# Side-chain recognition between an antibody Fv and primosomal replication protein N

The target was primosomal replication protein N from Ferrimonas: MSSVNRLVLTGTVPRAPKTLTGINGVPHSYFLLEHRSMQMEAGHKRPVYCKIQVVLSGHDTQPLLRYLELGCNITVAGFVGWQQGRDGQSKLVLHADTIEPIC

The starting design was an antibody Fv: VH: EVQLVQSGAEVKKPGASVKVSCKASGYTFTKFIIHWVRQAPGQGLEWIGGIDPKIRYTKYRQKFQGRVTMTADTSTSTVYMELSSLRSEDTAVYYCARPLYDEELKIIIYDLGVWGQGTLVTVSS VL: DVQVTQSPSSLSASVGDRVTITCRSSQSLTDFFTFKYLSWYLHKPGKAPQLLIYEGSNRASGVPDRFSGSGSGTDFTLTISSLQPEDFATYYCMQNREFPYTFGQGTKVEIK

Predicted complex (target, then binder):
């Protein structure tokens, strides 16, 4: 049985992405996605706010960065995983393969 | 060669509008945002806003919201900035600018690497 | 808005001098991954601005190695190790961590 790991989230990008190139020449572009919605949970509407670090990797994905620079609303899809930061703390990171603007 | 070539100088009266063009060449027009920055006489640089030329999404500095409109024409690879209800303090050189592209790493760097030559807009009675 | 303030506003220097310009931000311009949202520009009258330093410390293509950028957080520095005649200009820092993008007020470097 294959494991499923898929997250789809709509939000805004508060600041332009930044790109780090790995030792193998592959670019990894990082940005923050901020999400705000009203969700139904146990029969009740509740406001939901979250932000998640997103990484967009590979040369084929670089054209998608254009949507992010001016901060329009986007839908991002990919898989999630933990990534350890420079201070030893871990963050949940969305490894994106799809970005669609909804401006 | 990557170039941004702007329209010529304009003289306008207060209350009028001005539309400055910025024609791009030497790269894929829809790949990059175009930003607009101005400098009034004796003043520093001021960011006005930017436009995504493919989807026409715009972001403006709040002080210009309602007076500035940016548009793009992909058939001519040209961006336009229109400023309405002109005042004497809008006298400035207006620049279009594009993000830097690192050819070696093949990545976009969002600092402003390519600039147009500037367009002087003078607002006087 | 994020405010960036340059120091000094102007300076007089001779060819060959070491020149240091600072840029202070009202908020950190470094993110969790240590990316830096600050750039430096040179501007001469009658010419378009020219990008010198991007992402805090990287020289743009064609920029001489006498120009260097350093700093993190709220404090950034542009250094010209040996001032040349063509370096007399006004220098600006810019932050692009959040909209609106904002420039420092400029530092005019004049011949002594």
């Amino acid at each position: 049985m294959s494991s499923v790991n898929r997250l789809v989230l709509t939000g805004t990008v508060p600041r332009a992405p930044k790109t780090l190139t790995g030792i193998n020449g592959v670019p990894h572009s990082y940005f923050l996605l901020e999400h705000r919605s009203m969700q139904m949970e146990a029969g009740h509407k509740r406001p939901v706010y979250c932000k998640i670090q997103v990484v967009l990797s590979g040369h084929d994905t670089q054209p998608l960065l254009r949507y992010l620079e001016l901060g329009c609303n986007i839908t991002v899809a990919g898989f999630v995983g933990w990534q350890q930061g420079r201070d030893g703390q871990s963050k949940l990171v969305l490894h994106a393969d799809t970005i669609e603007p909804i401006c | 060669e990557v170039q941004l070539v702007q329209s010529g100088a304009e003289v306008k009266k207060p209350g009028a509008s001005v539309k400055v063009s910025c024609k791009a060449s030497g790269y894929t027009f829809t790949k990059f945002i175009i930003h607009w920055v101005r400098q009034a006489p004796g003043q520093g640089l001021e960011w006005i806003g930017g436009i995504d030329p493919k989807i026409r999404y715009t972001k403006y500095r709040q002080k210009f919201q309602g007076r500035v409109t940016m548009t793009a024409d992909t058939s001519t690879s040209t961006v336009y900035m229109e400023l309405s209800s002109l005042r004497s303090e809008d006298t400035a050189v207006y620049y279009c600018a594009r993000p830097l592209y690192d050819e070696e790493l093949k990545i976009i760097i969002y600092d402003l690497g390519v600039w147009g030559q500037g367009t002087l807009v003078t607002v006087s009675s | 808005d994020v405010q960036v303030t340059q120091s000094p506003s102007s300076l007089s220097a001779s060819v060959g001098d070491r020149v240091t310009i600072t840029c202070r931000s009202s908020q950190s311009l470094t993110d969790f991954f240590t990316f830096k949202y600050l750039s430096w520009y040179l501007h001469k009258p009658g010419k378009a601005p020219q990008l010198l330093i991007y992402e805090g410390s990287n020289r743009a293509s064609g920029v001489p190695d006498r120009f260097s950028g350093s700093g993190s957080g709220t404090d950034f520095t542009l250094t010209i190790s040996s001032l040349q005649p063509e370096d007399f200009a006004t220098y600006y820092c810019m932050q692009n961590r959040e909209f609106p993008y904002t420039f420092g007020q400029g530092t005019k470097v004049e011949i002594k």

Residues are numbered sequentially along each chain, not by an antibody scheme. All structures and outcomes here were predicted by computation, and none was measured in a laboratory.

In the starting model, the heavy chain covered the target's helical Arg66 and Tyr67 and the adjoining loop at Glu69 and Leu70. Light-chain CDR-L1 lay across a strand surface that included target Lys18, Leu20, Tyr30 and Gln53. Both chains met the target loop running from Arg15 to Pro17. Each candidate was made from, and compared with, the best design so far, called the reference.

## 1. Heavy-chain Tyr57→Ile/Tyr110→Lys

The modelled interaction became weaker with heavy-chain Tyr57→Ile/Tyr110→Lys, and the starting design remained the reference. Heavy-chain Tyr57 had rested against target Leu70, Cys72 and Cys103, and heavy-chain Tyr110 against target Ala16, Pro17 and Glu69. The candidate could not be placed reliably, so its contacts are unknown. Removing two broad rings plausibly cost packing, although the effect of each cannot be separated.

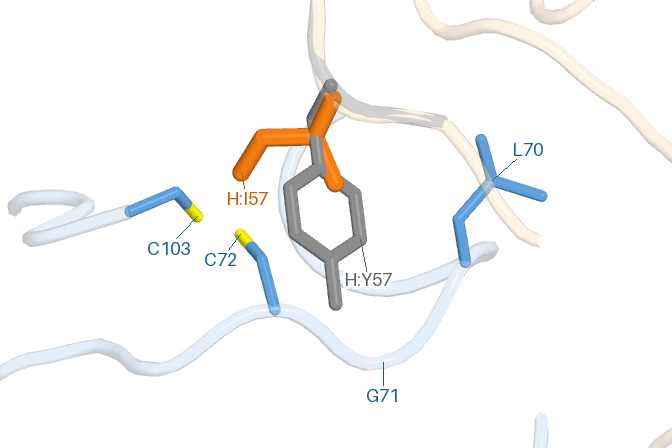
Heavy-chain Tyr57→Ile is overlaid on the earlier pose, with the old side chain gray, the new one orange, and target Leu70, Gly71, Cys72 and Cys103 blue. Throughout, dashed lines are the polar contacts of just the one model drawn; the text goes by what most predictions agree on, which may be fewer bonds.

## 2. Light-chain Thr34→Gly/Arg97→Tyr

Light-chain Thr34→Gly/Arg97→Tyr made the modelled interaction far stronger, and this candidate became the reference. Light-chain Arg97 had held a positive charge close to target Arg15. Tyrosine kept the packing and backbone hydrogen bond there without the like charge. Light-chain Gly34 gave up most of threonine's contact with target Arg86, while nearby light-chain Phe32 gained a backbone-to-backbone hydrogen bond with that arginine and contact with target Gln53.

Light-chain Tyr37 also gained a hydrogen bond to the target Ala16 backbone, though a few contacts elsewhere were lost. Relief of repulsion and a resettling of CDR-L1 around glycine are both reasonable explanations, and neither substitution was tested alone.

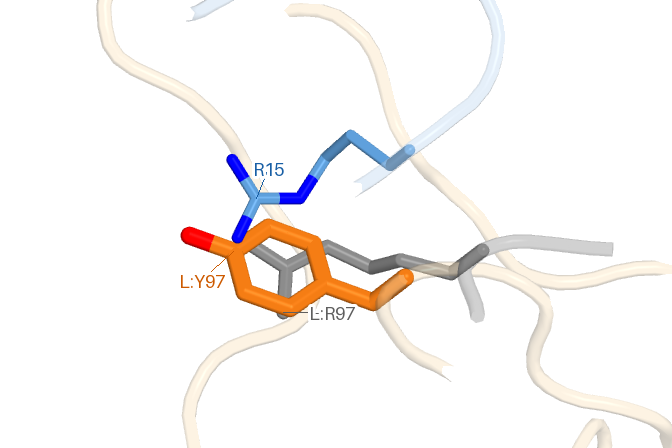
Light-chain Arg97→Tyr is shown beside target Arg15.

## 3. Heavy-chain Gly50→Tyr/light-chain Tyr97→Glu

Heavy-chain Gly50→Tyr/light-chain Tyr97→Glu was computed to be strongly unfavorable and was not kept. The glycine had only grazed target Leu70, and light-chain Tyr97 had lain against target Arg15. Glutamate might seem a natural partner for arginine, but the candidate yielded no dependable structure. Crowding at heavy-chain position 50, loss of the light-chain ring, or both could have been responsible.

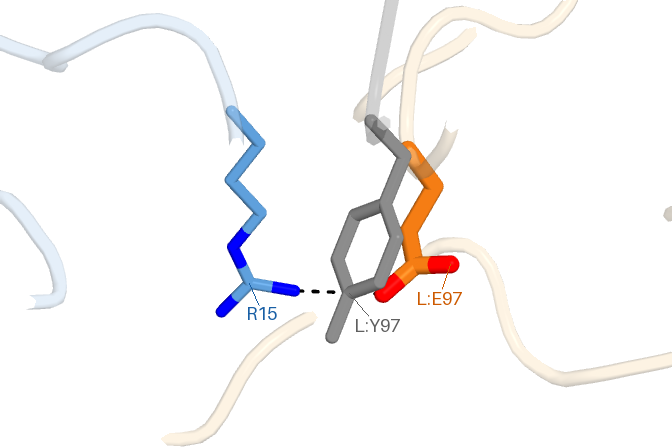
Light-chain Tyr97→Glu is shown with target Arg15.

## 4. Heavy-chain Ile107→Val

Heavy-chain Ile107→Val left the modelled interaction essentially unchanged, and the reference stood. Both branched side chains packed against target Thr19 from CDR-H3, suggesting that isoleucine's extra carbon contributed little.

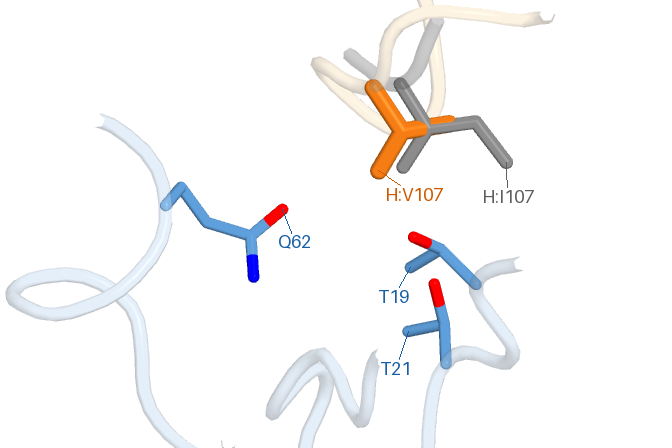
Heavy-chain Ile107→Val appears with target Thr19, Thr21 and Gln62.

## 5. Light-chain Phe35→Ile

With light-chain Phe35→Ile, the modelled interaction grew weaker, so phenylalanine stayed. Its ring had spanned target Lys18, Leu20 and Tyr30, whereas isoleucine no longer reached Leu20. Light-chain Tyr37 also lost its hydrogen bond to target Ala16, and a new salt bridge from heavy-chain Asp111 to target Lys18 did not make up the difference. A flat ring appeared to cover this strand surface better than a branched chain.

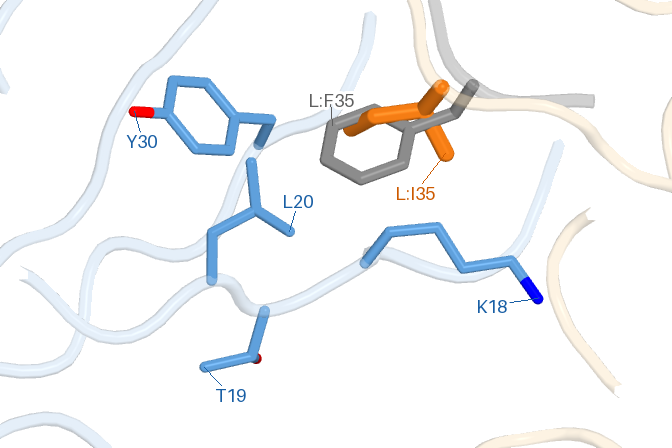
Light-chain Phe35→Ile is drawn with target Lys18, Thr19, Leu20 and Tyr30.

## 6. Heavy-chain Tyr57→Phe/light-chain Phe35→Leu

The pair heavy-chain Tyr57→Phe/light-chain Phe35→Leu was computed to be unfavorable and was set aside. Heavy-chain Phe57 retained tyrosine's partners and added target Gly71, while light-chain Leu35 still touched target Lys18, Leu20 and Tyr30. The salt bridge to that lysine passed from light-chain Glu55 to heavy-chain Asp111. These contacts offer no clear explanation, and the comparison could not distinguish the missing hydroxyl from the missing ring.

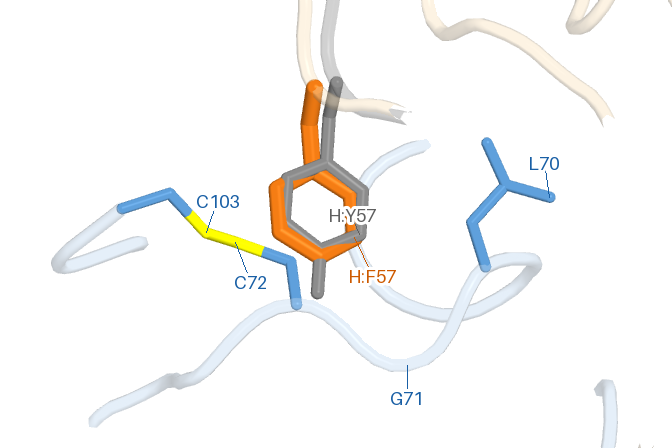
Heavy-chain Tyr57→Phe is shown against target Leu70, Gly71, Cys72 and Cys103.

## 7. Heavy-chain Ile33→Asn/Asp111→Gln

Heavy-chain Ile33→Asn/Asp111→Gln was computed to be roughly neutral and was not carried forward. In CDR-H1, isoleucine had pressed against target Glu69 and Leu70. Asparagine hydrogen-bonded to target Glu69 and the Arg66 backbone, while packing against Arg66 and Leu70. Heavy-chain residue 111 made only marginal contact with target Lys18 in either form. The added hydrogen bonds brought no net gain, perhaps because polar groups must give up water to form them.

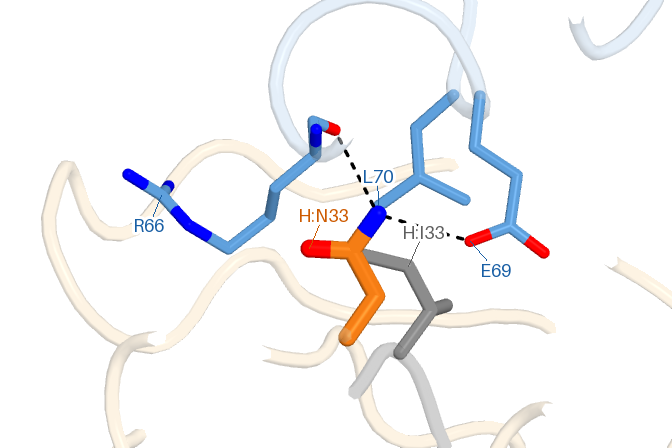
Heavy-chain Ile33→Asn appears beside target Arg66, Glu69 and Leu70.

## 8. Light-chain Tyr37→Phe

The modelled interaction held steady after light-chain Tyr37→Phe, and the reference kept tyrosine. Phenylalanine preserved the packing against target Arg15 and Lys18 but could not hydrogen-bond to the target Ala16 backbone. The hydroxyl therefore seemed dispensable.

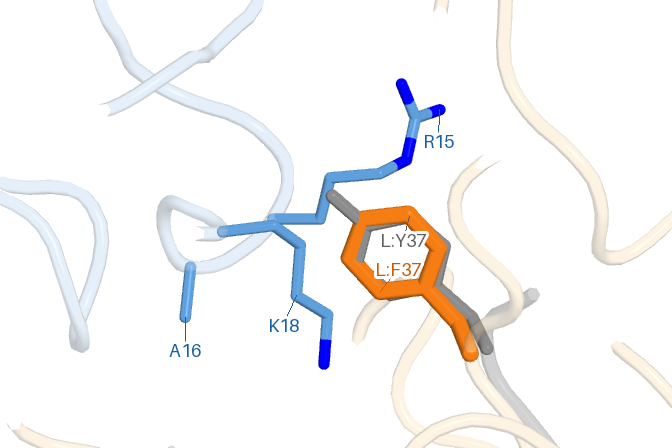
Light-chain Tyr37→Phe is drawn with target Arg15, Ala16 and Lys18.

## 9. Light-chain Phe32→Asn

Light-chain Phe32→Asn made little difference to the modelled interaction and was not adopted. Phenylalanine had contacted target Gln53, Gly85 and Lys91 and shared a backbone hydrogen bond with target Arg86. Asparagine merely brushed target Asp87 and Lys91. The contacts do not explain why so much could be lost at so little cost.

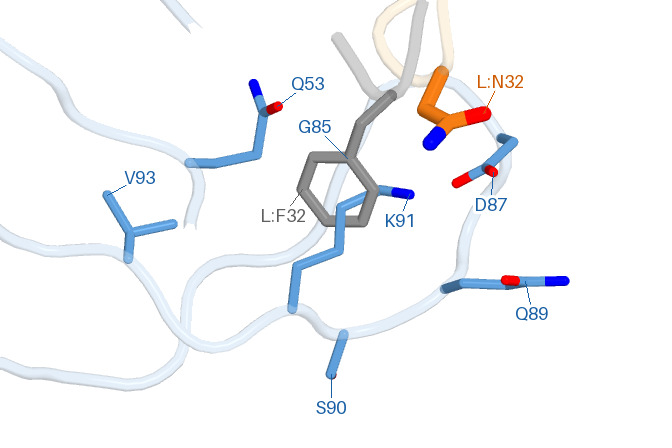
Light-chain Phe32→Asn is shown among target residues including Gln53, Gly85, Asp87 and Lys91.

## 10. Heavy-chain Leu105→Asn/light-chain Phe33→Trp

Heavy-chain Leu105→Asn/light-chain Phe33→Trp was computed to be favorable, and both substitutions entered the reference. Light-chain Phe33 had lain against target Tyr30 and Gln53. The larger tryptophan kept both, extended to target Val55 and Val93, and added a hydrogen bond to Gln53. An indole offers a broad nonpolar face and an NH donor, which seemed to suit this mixed surface. Heavy-chain residue 105 scarcely reached target Thr21 before or after, making tryptophan the likelier contributor, though this pair alone could not establish that.

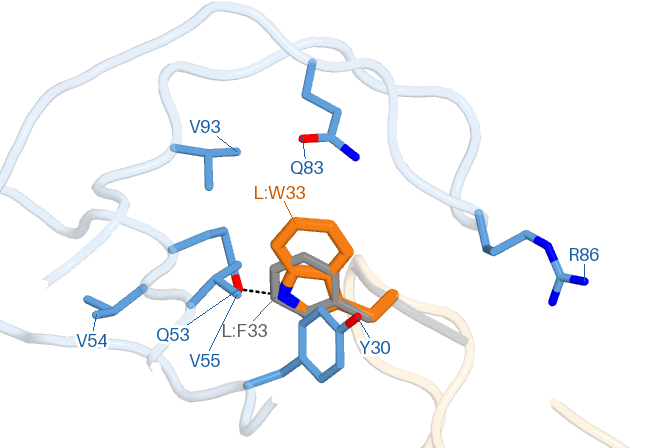
Light-chain Phe33→Trp appears with target residues including Tyr30, Gln53, Val55 and Val93.

## 11. Heavy-chain Gly50→Val/light-chain Phe99→Met

After heavy-chain Gly50→Val/light-chain Phe99→Met, the modelled interaction was about as strong as before, and the reference stood. Valine made fuller contact with target Leu70 than glycine had, and methionine added target Glu69 to phenylalanine's contact with Leu70. Light-chain Tyr101 gained a hydrogen bond to that glutamate, but heavy-chain His35 lost its own, and heavy-chain Ile33 lost its packing on both target residues. The gains and losses apparently cancelled.

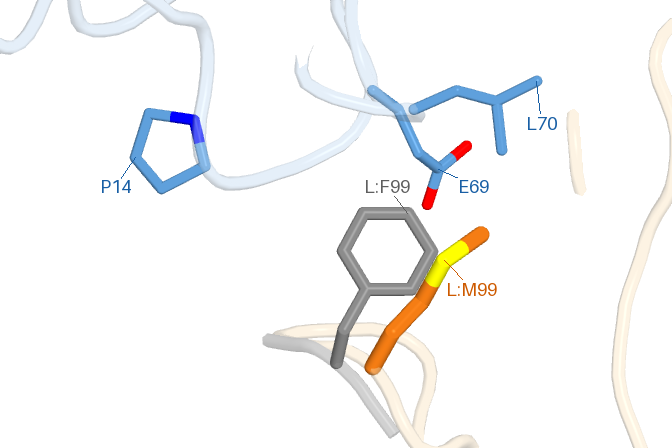
Light-chain Phe99→Met is shown near target Pro14, Glu69 and Leu70.

## 12. Heavy-chain Lys54→Glu/Asn105→Lys

The computed effect of heavy-chain Lys54→Glu/Asn105→Lys was negligible, and neither substitution was kept. Heavy-chain Lys54 had lain against target Arg66 despite their like charges, and glutamate formed a salt bridge instead. Heavy-chain Lys105 remained at the fringe of target Thr21, while light-chain Tyr97 lost a hydrogen bond to target Arg15. The new ion pair may have been offset by that loss and the lost packing, or screened by water.

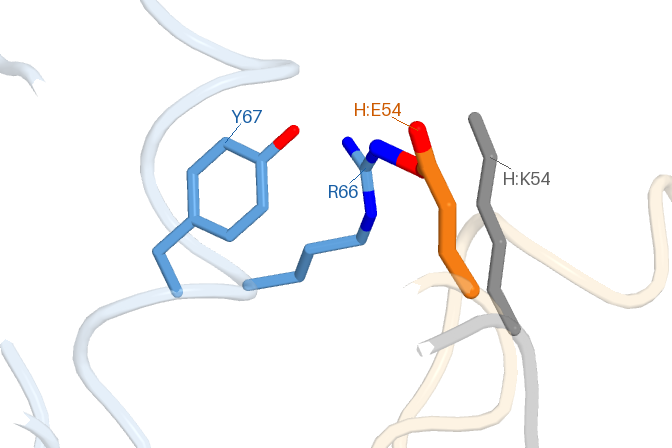
Heavy-chain Lys54→Glu is drawn beside target Arg66 and Tyr67.

## 13. Heavy-chain Thr30→Arg/Asn105→Leu

Heavy-chain Thr30→Arg/Asn105→Leu weakened the modelled interaction and was dropped. Threonine had made a backbone hydrogen bond to target Arg66, which the incoming arginine hardly touched. Leucine packed against target Thr21, and heavy-chain Ile33 and Asp52 gained packing against target Arg66. The lost bond and another positive charge near that arginine are plausible causes, although heavy-chain position 30 was not varied alone.

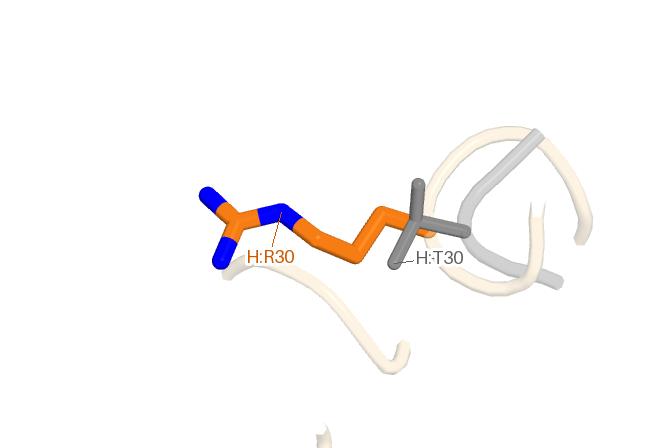
Heavy-chain Thr30→Arg is shown with no target residue close enough to be drawn.

## 14. Light-chain Trp33→Phe/Phe99→Tyr

Light-chain Trp33→Phe/Phe99→Tyr was computed to be unfavorable, leaving the reference in place. Light-chain Phe33 still met target Tyr30, Gln53 and Val55, but lacked the Val93 contact and the hydrogen bond to Gln53. Light-chain residue 99 rested on target Leu70 with either ring. The result again pointed to the value of tryptophan, though a penalty from the added hydroxyl could not be excluded.

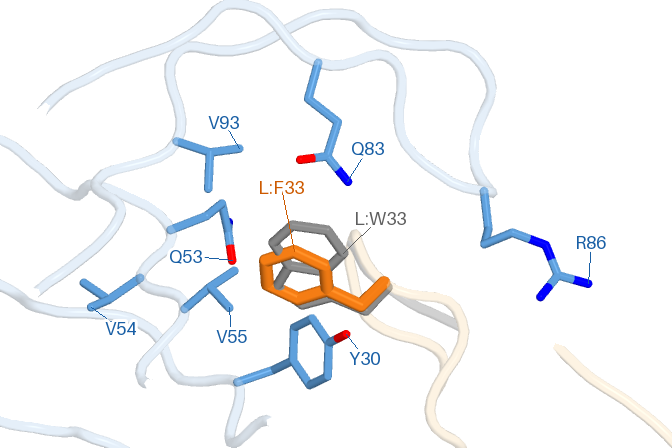
Light-chain Trp33→Phe is drawn among target residues including Tyr30, Gln53, Val55 and Val93.

## 15. Light-chain Phe32→Ser

With light-chain Phe32→Ser, the modelled interaction stayed much the same, and phenylalanine was retained. Serine exchanged the ring's packing and the backbone bond with target Arg86 for a hydrogen bond to target Gln53 and a backbone hydrogen bond to target Lys91. Among other shifts, light-chain Trp33 reached target Gly85. Like asparagine before it, serine suggested that this position did not need a large hydrophobic group.

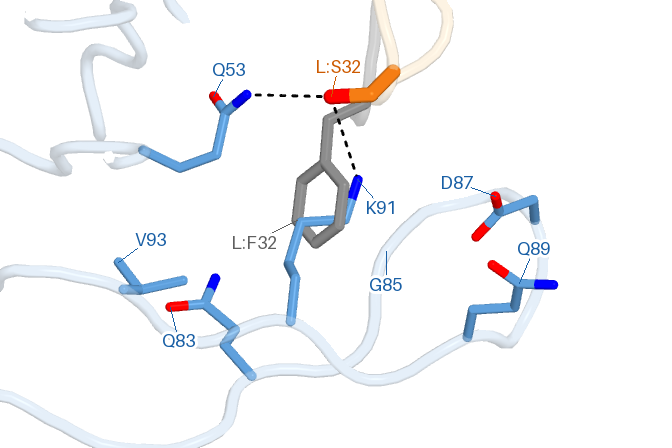
Light-chain Phe32→Ser appears with target residues including Gln53, Gly85 and Lys91.

## 16. Light-chain Phe35→Leu

The modelled interaction became far weaker with light-chain Phe35→Leu, which was not kept. Leucine touched the same target residues as phenylalanine, namely Lys18, Leu20 and Tyr30, and heavy-chain Asp111 gained a salt bridge to the lysine. The contact partners thus do not account for the loss. All three candidates with an aliphatic residue here fared worse, which suggests that the aromatic face fitted against target Tyr30 and the Lys18 side chain in a way that branched groups could not.

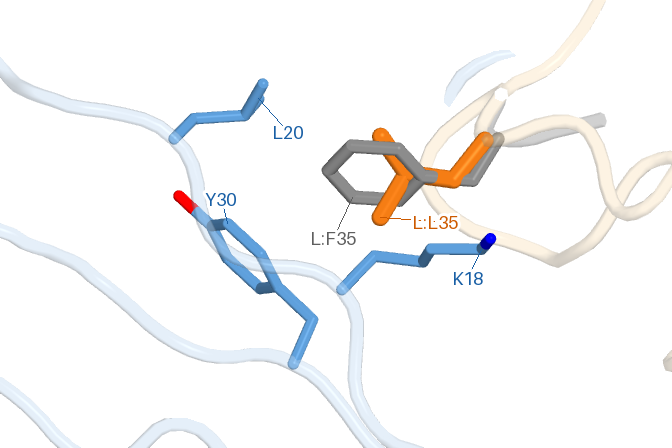
Light-chain Phe35→Leu is shown against target Lys18, Leu20 and Tyr30.

## 17. Heavy-chain Ile33→Ser

The modelled interaction became stronger with heavy-chain Ile33→Ser, which joined the reference. Isoleucine had placed hydrocarbon against target Glu69 and Leu70. Serine gave up that packing and hydrogen-bonded to the glutamate, while heavy-chain Tyr57 gained contact with target Gly71. A small hydroxyl probably suited the carboxylate better. Asparagine had also bonded to target Glu69 without a net gain, so size may have mattered, although that candidate carried a second substitution and came from an earlier reference.

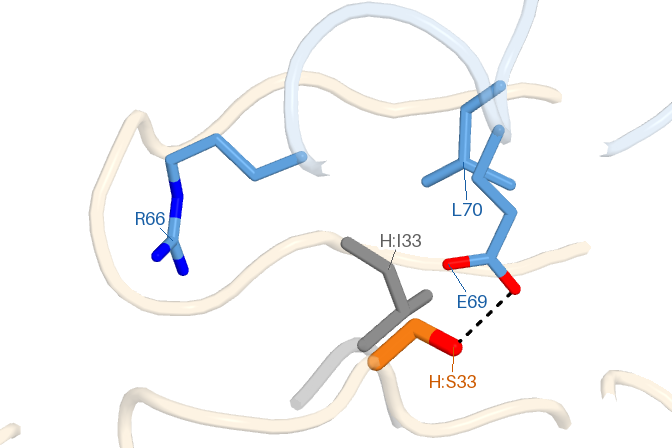
Heavy-chain Ile33→Ser is drawn with target Arg66, Glu69 and Leu70.

## 18. Light-chain Tyr37→Phe/Phe99→His

Light-chain Tyr37→Phe/Phe99→His was computed to be about neutral and was not adopted. Light-chain Phe37 again kept the packing against target Arg15 and Lys18 while losing the bond to the target Ala16 backbone. Histidine took over the contact with target Leu70, suggesting that a more polar ring was tolerated there.

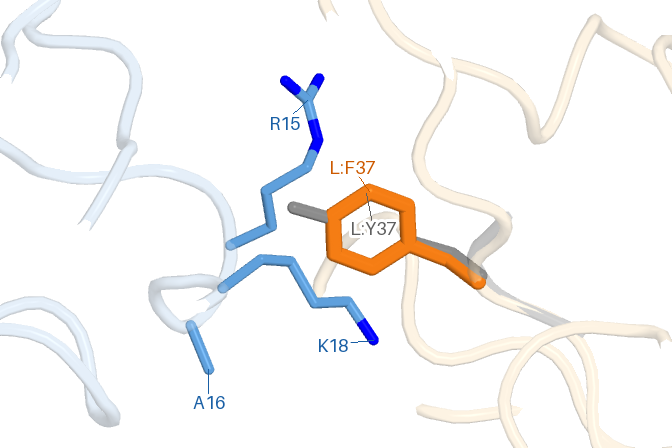
Light-chain Tyr37→Phe appears beside target Arg15, Ala16 and Lys18.

## The resulting design and the preferences of the site

The best design overall was candidate 17: VH: EVQLVQSGAEVKKPGASVKVSCKASGYTFTKFSIHWVRQAPGQGLEWIGGIDPKIRYTKYRQKFQGRVTMTADTSTSTVYMELSSLRSEDTAVYYCARPLYDEENKIIIYDLGVWGQGTLVTVSS VL: DVQVTQSPSSLSASVGDRVTITCRSSQSLTDFWGFKYLSWYLHKPGKAPQLLIYEGSNRASGVPDRFSGSGSGTDFTLTISSLQPEDFATYYCMQNYEFPYTFGQGTKVEIK

It differed from the start by heavy-chain Ile33→Ser/Leu105→Asn and light-chain Phe33→Trp/Thr34→Gly/Arg97→Tyr. Its modelled interaction was far stronger than that of the starting design, and its interface was predicted with confidence.

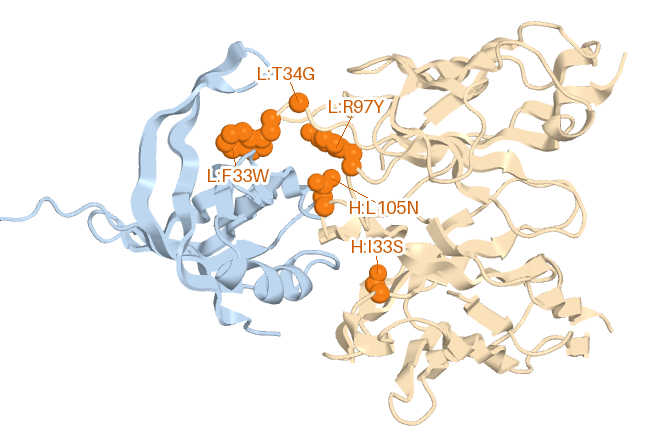
The whole final complex is shown with the target pale blue, the binder pale orange, and the side chains that differ from the start as orange spheres.

On the target's strands, the predictions favored aromatic side chains from CDR-L1. The clearest case was light-chain Phe35 over target Lys18, Leu20 and Tyr30. Paired substitutions also supported light-chain Trp33, which bonded to target Gln53 and reached Val55 and Val93. Beside target Arg15, the favored residue was the uncharged light-chain Tyr97, accompanied by light-chain Gly34 in CDR-L1.

At target Glu69, the predictions favored a small hydrogen-bond donor, heavy-chain Ser33, alongside heavy-chain His35. With less certainty, they favored keeping the rings of heavy-chain Tyr57 and Tyr110 on the target's loops, and heavy-chain Thr30 near target Arg66, where heavy-chain Asp52 supplied a salt bridge. Light-chain positions 32, 37 and 99 and heavy-chain positions 54 and 107 accepted some substitutions with little computed change.

The predictions argued most directly against leucine or isoleucine at light-chain position 35. Designs with either charge at light-chain position 97, tyrosine at heavy-chain position 50 or arginine at heavy-chain position 30 were also disfavored, though each of those comparisons involved a second change. An added hydrogen bond or salt bridge did not by itself ensure a stronger modelled interaction.